Designing a minibinder for a Labedella cupin domain

The surface covered by the binder is a run of beta strands and neighbouring loops, together with both ends of the target chain. It mixes aromatic and aliphatic side chains with acidic ones. The target is an (S)-ureidoglycine aminohydrolase cupin domain-containing protein from Labedella, and the 93-residue minibinder meets it mainly through helices 1 and 3.

Target sequence: MPDLVPAPNSVLHLADVALDPLDAGDGAPPTRWTELGPVVDGGGDVVSMGVWEMEPGVAFDTEADEVFVVLSGDGSIDFLDTGEGVVIGAGDLVRLAAGSRTRWTVTRTIRKLYLAP

Starting binder: GIKTVELSPSEARGLRAIILKLRKHPEFFENDPLPPDVEIEIERVEVDKNGILSVKIKDETVFLPLEKILEEYPFSSPHKALLRKLLRIAKAQ

Co-folded model of the target and the binder:
């Protein structure tokens, strides 16, 4: 299956990327995604890159190292180990540390571009 | 019990990424590790009732223990969801 990372000197309009259903488990809000393609350096290190979307609702996760840009939508993330939380929306860049236990609360469908080393 | 699994395009790209990440961790492969220069073109995906994922990649087949991988490797949410789906299919046999 070919990667969706755009060819050199071209553009991918992330808003137009088709997403497939993701079975995020019992009680999770409807979730969709696509892997755009991994980036592999000369040492074989892999950064996954994709688009992810979650409809309104609440979901729990234990995170990997990840950065993501919110493309659209609104919500919040509570970091259960510290008791802190953040509000996120379009244009926000977010960094997640591996092992972070989170509760996501989505109020308008969030679409994000994620990069996970 | 062995079941062939059809993957969506997103799932196929995700599984490719998972295998690429695991390639540096031969302890997750039940057989010989995947050679480092093999291009990951997934041809066939199967799960058995014991939760072993087998993936045919050209002339190689790799065998991956889904429970161990989920427990020990810190995957992103979409990759964990894919692996959990495969494990559910395996256990439903």
């Amino acid at each position: 299956m070919p990667d969706l990372v755009p060819a050199p000197n071209s553009v991918l309009h992330l808003a137009d990327v088709a997403l497939d259903p993701l079975d995020a488990g019992d009680g999770a809000p409807p979730t969709r995604w696509t892997e755009l393609g991994p980036v592999v350096d000369g040492g074989g290190d892999v950064v996954s890159m994709g688009v992810w979307e979650m409809e309104p609702g609440v979901a729990f996760d234990t995170e990997a190292d990840e950065v993501f840009v919110v493309l659209s939508g609104d919500g919040s993330i509570d970091f259960l180990d510290t008791g802190e939380g953040v509000v996120i929306g379009a244009g926000d860049l977010v960094r997640l540390a591996a092992g972070s236990r989170t509760r996501w609360t989505v109020t308008r469908t969030i679409r994000k571009l994620y990069l996970a080393p | 019990g062995i079941k062939t699994v059809e993957l969506s395009p997103s799932e196929a790209r995700g599984l490719r990424a998972i295998i690429l990440k695991l390639r540096k961790h031969p302890e997750f492969f039940e057989n010989d590790p995947l050679p480092p220069d093999v291009e990951i073109e997934i041809e066939r995906v199967e799960v058995d009732k014991n939760g072993i994922l087998s993936v045919k990649i050209k002339d190689e087949t790799v065998f991956l223990p889904l429970e161990k991988i989920l427990e020990e490797y810190p995957f992103s949410s979409p990759h964990k969801a894919l692996l959990r789906k495969l494990l559910r299919i395996a256990k439903a046999q």

All structures and binding effects here are computed rather than measured, and they may be mistaken. Each trial makes one or more changes to the running best, initially the starting binder, and is compared with it. Only an improvement is carried forward.

What happens when the binder takes P9V and L20P in helix 1, with P78I in helix 3? Predicted binding is reduced. V9 touches target M1 as the proline did, and I78 adds target L22 and W52 to the old contacts with W33 and Y114. However, position 20 loses target P38 and keeps only V46, while binder K80 loses its salt bridge to target D61. Proline within a helix removes a backbone hydrogen bond, so L20P is a plausible cause, though it is not tested alone.

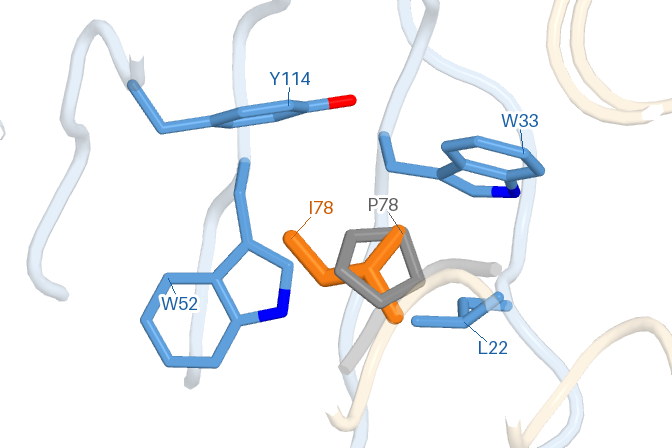
P78I beside target L22, W33, W52 and Y114, with the old side chain gray, the new one orange and target residues blue. The close-ups each come from a single predicted structure, whose polar contacts are dashed; the text goes by what most predictions agree on, which may be fewer bonds.

How does the binder fare with S10Q and L20F, both in helix 1? The pair reduces predicted binding. Serine 10 hydrogen-bonds to target D20 and T34 and lies against W33, whereas the longer glutamine gives up the T34 bond and the W33 contact. F20 meets target P38 and V46 just as leucine does. The contacts suggest that position 10 suits a short polar side chain, although the phenylalanine may share the blame.

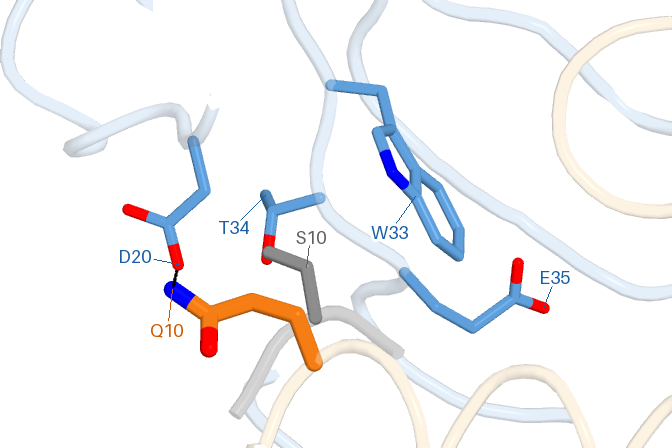
S10Q with target D20, W33, T34 and E35.

What comes of E11Y in helix 1 together with S77Y in helix 3? Predicted binding is essentially unchanged. E11 only grazes target W33, while Y11 rests against L22 and W33 and hydrogen-bonds to the backbone of D23. Y77 trades the serine's hydrogen bond to target D61 for contact with L22, W52 and D61. The added surface may merely offset that lost bond and the cost of fitting in large rings.

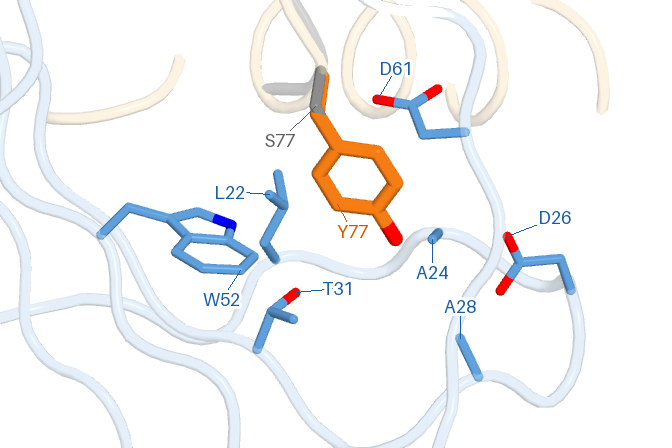
S77Y with target residues including L22, W52 and D61.

What is the effect of R16N in helix 1 and A81G in helix 3? They leave predicted binding about where it was. The shorter asparagine gives up the salt bridge to target D3, and glycine loses most of the alanine's contact with target L22. Binder S10 also loses target D20 and W33, but S10, R13 and R84 each find a new hydrogen bond to the target backbone, which may make up the difference.

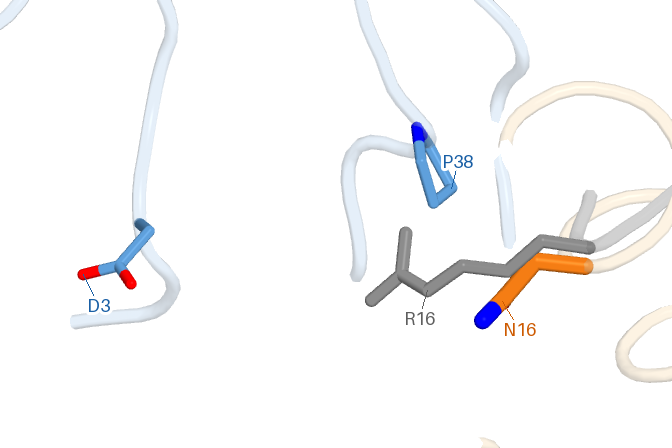
R16N with target D3 and P38.

What does G14L in helix 1 do alone? It reduces predicted binding. The glycine scarcely meets target W33 and E35, and leucine presses against both. Meanwhile binder H79 switches its hydrogen bond from target E35 to S48, and binder S77 loses its bond to target D61. There seems to be little room here, so that added bulk disturbs the polar contacts nearby.

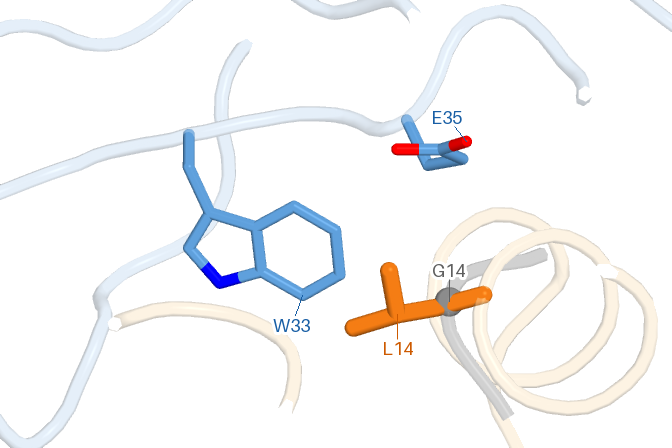
G14L with target W33 and E35.

And F75N, in the loop before helix 3? Again, predicted binding is reduced. Neither side chain makes much contact: phenylalanine brushes target A64, and asparagine brushes D61 and T62. The larger differences lie elsewhere, as binder S77 and K80 lose their bonds to target D61 and binder K21 loses its bond to the backbone of target A116. A nonpolar residue at 75 may help position this loop.

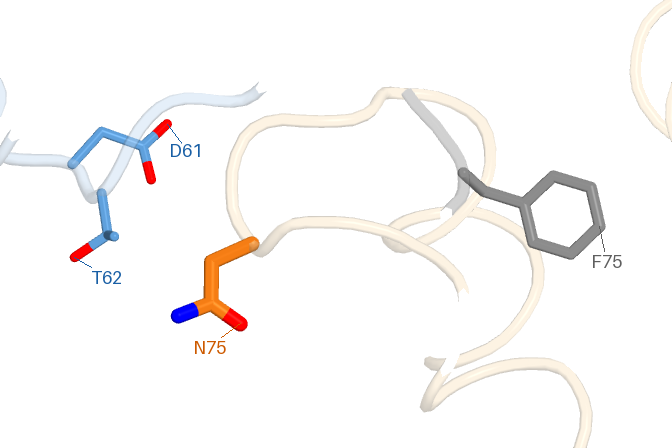
F75N with target D61 and T62, the old binder laid onto the new pose.

How does A17V in helix 1 compare? Predicted binding is improved. Alanine only just reaches target E35, whereas valine sits against E35, P38 and S48 with no contacts lost elsewhere. Its extra methyl groups appear to fill a gap over the target's strands. A17V joins the running best.

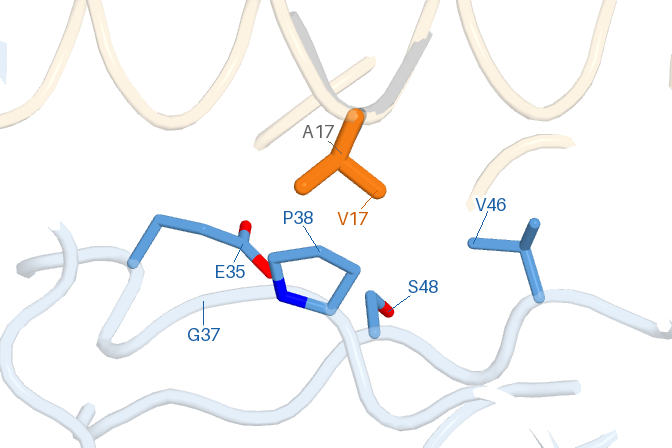
A17V with target E35, G37, P38, V46 and S48.

What follows from S8T, in the loop leading into helix 1? Predicted binding stays much the same. Serine lies against target D20, and threonine touches it more lightly. Both are small hydroxyl-bearing residues suited to the start of a helix, which may be why the exchange matters little. It is not kept.

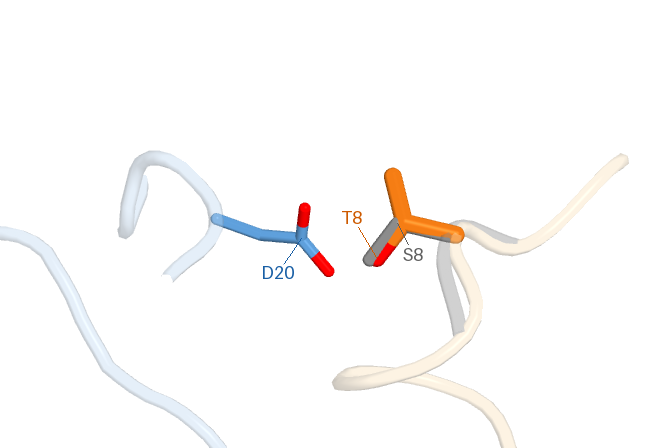
S8T with target D20.

What about K21R in helix 1? This change reduces predicted binding, even though it preserves the charge. Like lysine, arginine lies against target V46 and hydrogen-bonds to the backbone of V46, A116 and P117. Its neighbours suffer, however: binder V17 loses target S48, and binder L20 loses target V46. The broader guanidinium group may hold this part of the helix slightly away from the surface.

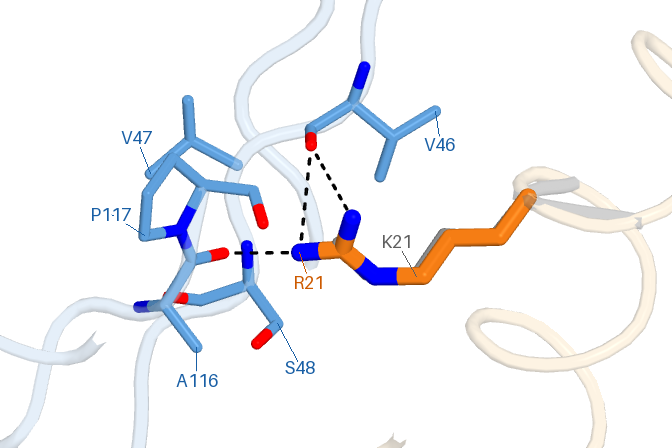
K21R with target V46, V47, S48, A116 and P117.

Where do A12S and V17L, both in helix 1, leave the design? Predicted binding is effectively unchanged. Serine 12 touches target M1 as alanine does. Leucine 17 keeps the valine's contacts with target E35, P38 and S48 and adds G37. The site seems to accept either branched nonpolar side chain, and the running best keeps valine.

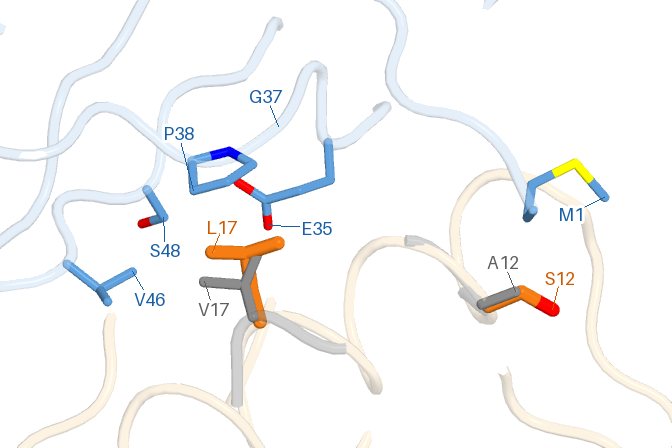
V17L and A12S with target M1, E35, G37, P38, V46 and S48.

What if V17L comes with K24N in helix 1 and P78W in helix 3? The combination makes no clear difference to predicted binding. L17 again adds target G37. N24 loses the lysine's salt bridge to target D45 and its hydrogen bond to the backbone of G44. W78 extends the proline's contacts with target L22, W33 and Y114 to W52 and E66, but binder H79 loses touch with target W33. Gains and losses may cancel.

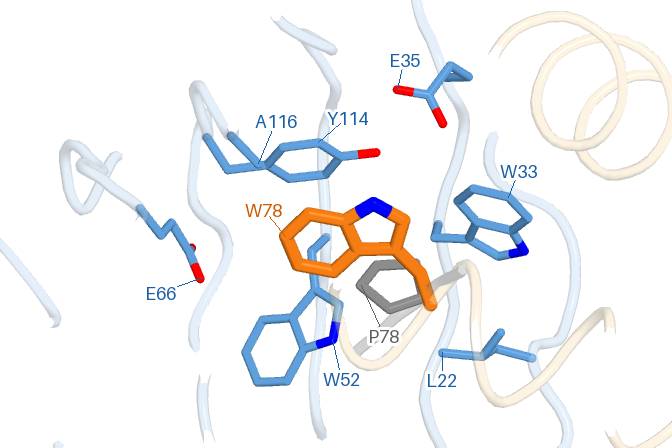
P78W with target residues including L22, W33, W52, E66 and Y114.

How do A12T in helix 1 and A81P in helix 3 turn out? Together they reduce predicted binding. The contacts do not explain it, since position 12 still meets target M1 and position 81 still meets target L22. Both threonine and proline are poorer helix formers than alanine, so the cost may lie within the binder.

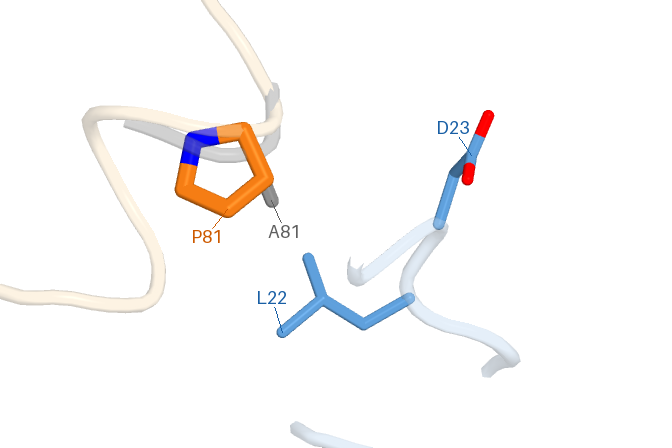
A81P with target L22 and D23.

What does V17R in helix 1 bring? Predicted binding is greatly reduced. Arginine forms a salt bridge to target D3 and lies along E35, G37, P38 and V46, but it loses the valine's contact with S48, and binder L20 loses target P38. A long, charged side chain probably crowds a site that suits valine or leucine, at a cost the salt bridge cannot repay.

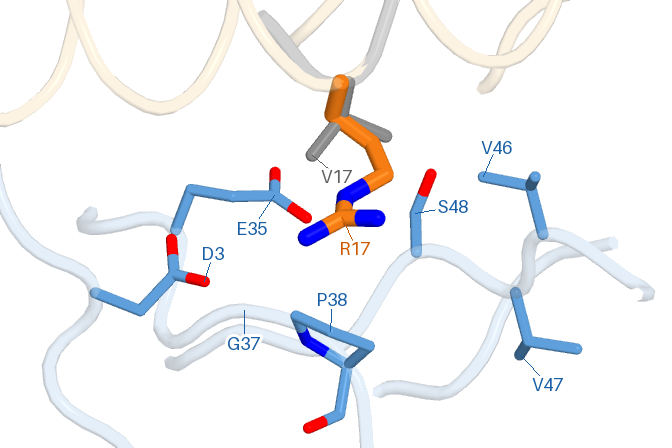
V17R with target residues including D3, E35, G37, P38 and V46.

What results from P36E in a loop, combined with S77G and A81W in helix 3? The set improves predicted binding. Position 36 has no lasting contact with the target in either form, and G77 gives up the serine's hydrogen bond to target D61. Where alanine 81 meets only target L22, tryptophan also covers A24 and G25, whose small size lets a flat ring approach the backbone. W81 is the most visible gain, but its share is not isolated. All three changes enter the running best.

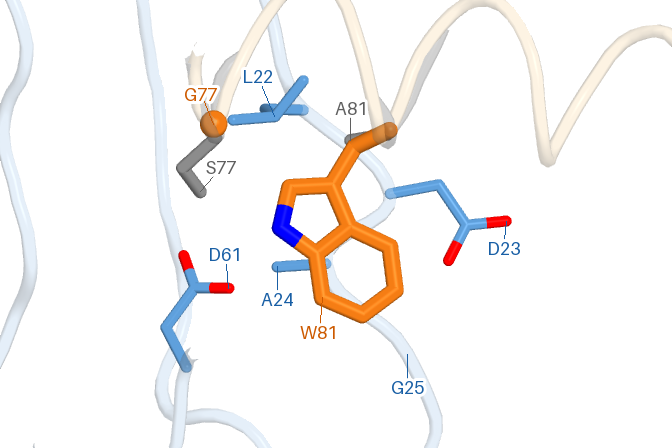
A81W and S77G with target L22, D23, A24, G25 and D61.

How does the design respond to S10L and E11F in helix 1? Its predicted binding is reduced. Leucine 10 lies against target D20, W33, T34 and E35, but the serine's hydrogen bonds to D20, T34 and the backbone of W33 all disappear. F11 lacks even the glutamate's light touch on target W33. As with S10Q, the likely lesson is that bulk cannot replace a well-placed hydroxyl at position 10.

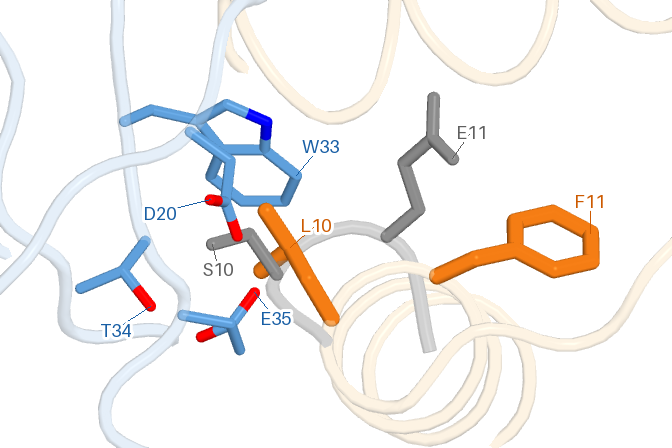
S10L and E11F with target D20, W33, T34 and E35.

What happens with L20E and K21G in helix 1, plus F75Y in the loop before helix 3? A large reduction in predicted binding follows. Leucine's contacts with target P38 and V46 dwindle to a faint touch on V46, and glutamate brings negative charge to an already acidic surface. Glycine loses the lysine's hydrogen bonds to the backbone of target A116 and P117 and most of its contact with V46. Y75 grazes target A64 as phenylalanine does, so the helix 1 changes are the likelier cause.

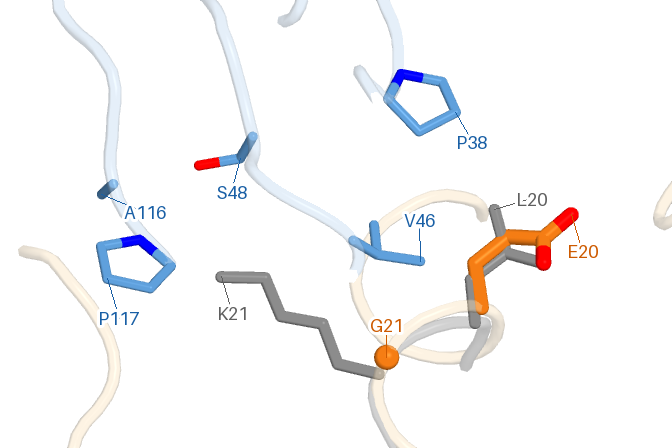
K21G and L20E with target P38, V46, S48, A116 and P117.

What about V17S in helix 1 alongside W81A in helix 3? Predicted binding is reduced. Serine 17 gains a hydrogen bond to target E35 but loses the valine's snug contact with E35, P38 and S48. Alanine 81 keeps target L22 and uncovers A24 and G25. The result fits a need for nonpolar bulk at these sites, without showing how much each contributes.

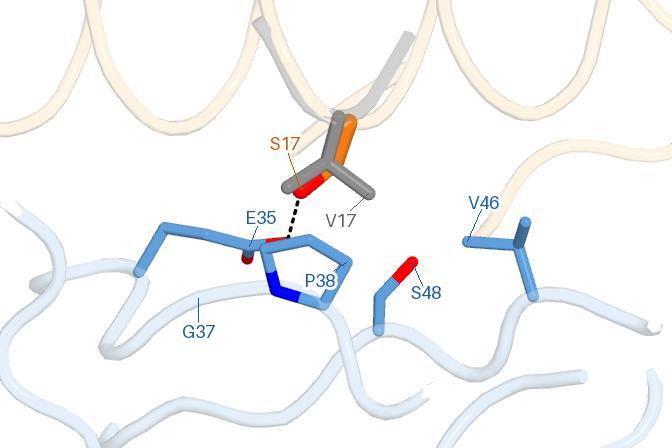
V17S with target E35, G37, P38, V46 and S48.

What do the loop changes S8T and F75L do together? They improve predicted binding, and both are carried forward. The contacts offer little explanation: T8 lies against target D20 as serine does, and L75 brushes target A64 as phenylalanine does. Binder K21 exchanges a hydrogen bond to the backbone of target A116 for one to V46. Since S8T alone was neutral in an earlier design, F75L may matter more, perhaps by settling its loop.

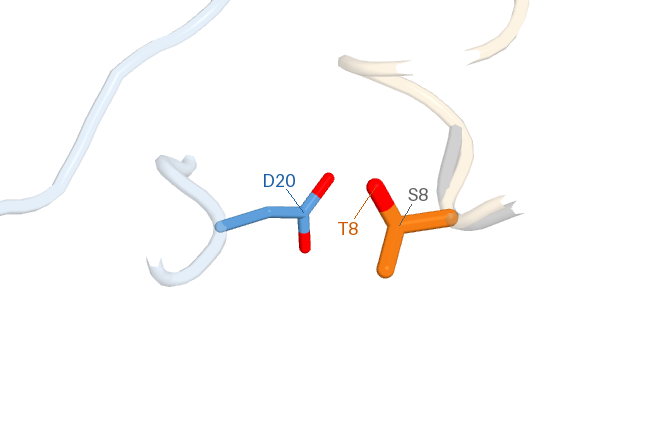
S8T with target D20.

How do S76I, in the loop before helix 3, and K80R, within that helix, fare? With both, predicted binding is reduced. Serine 76 only skims target A64 and A116, while isoleucine sits against Y114 and A116. Arginine 80 keeps the salt bridge to target D61 but loses the lysine's hydrogen bond to the backbone of T62. That loss, or strain from a branched residue in the loop, may outweigh the added contact.

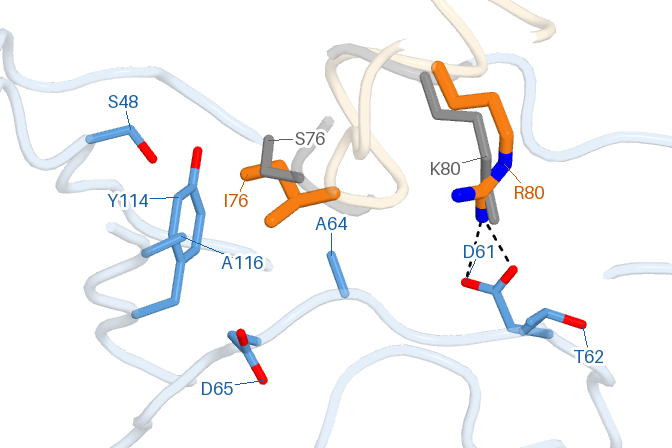
S76I and K80R with target residues including D61, T62, Y114 and A116.

The best design overall carries S8T, A17V, P36E, F75L, S77G and A81W. Its predicted binding is greatly improved over the starting binder's, and its interface is modelled with confidence.

Best design: GIKTVELTPSEARGLRVIILKLRKHPEFFENDPLPEDVEIEIERVEVDKNGILSVKIKDETVFLPLEKILEEYPLSGPHKWLLRKLLRIAKAQ

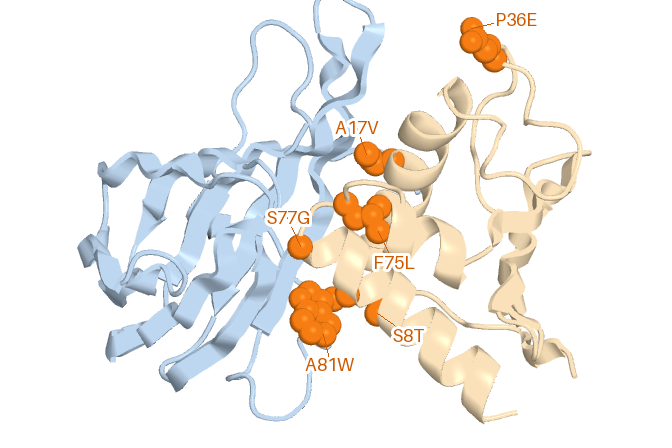
The whole final complex, with the target pale blue, the binder pale orange and the side chains that differ from the start as orange spheres.

So what does this target want from a binder? Along helix 1, the predictions favor serine at 10 to bond with target D20 and T34, glycine at 14, and valine or leucine at 17 against target E35, P38 and S48. They also favor leucine at 20 over target P38 and V46, and lysine at 21 to reach the backbone at the target's C-terminus. Binder R13, never varied, bonds with target T34 and E35. The salt bridges from binder R16 and K24 look less essential.

Along helix 3, the favored design places P78 against target L22, W33 and Y114, and spreads W81 over target L22, A24 and G25. Binder H79, K80 and R88 pair with the target's acidic E35, D61 and D23, respectively, and leucine occupies position 75 in the preceding loop. Much of this evidence comes from grouped changes, so individual preferences remain inferences.

The predictions argue against bulk at 10 or 14, arginine at 17 or 21, asparagine at 75, and probably acid at 20, arginine at 80 or new prolines within the helices. They favor filling gaps with fitting nonpolar side chains while leaving the hydrogen bonds of S10 and the lysines at 21 and 80 in place.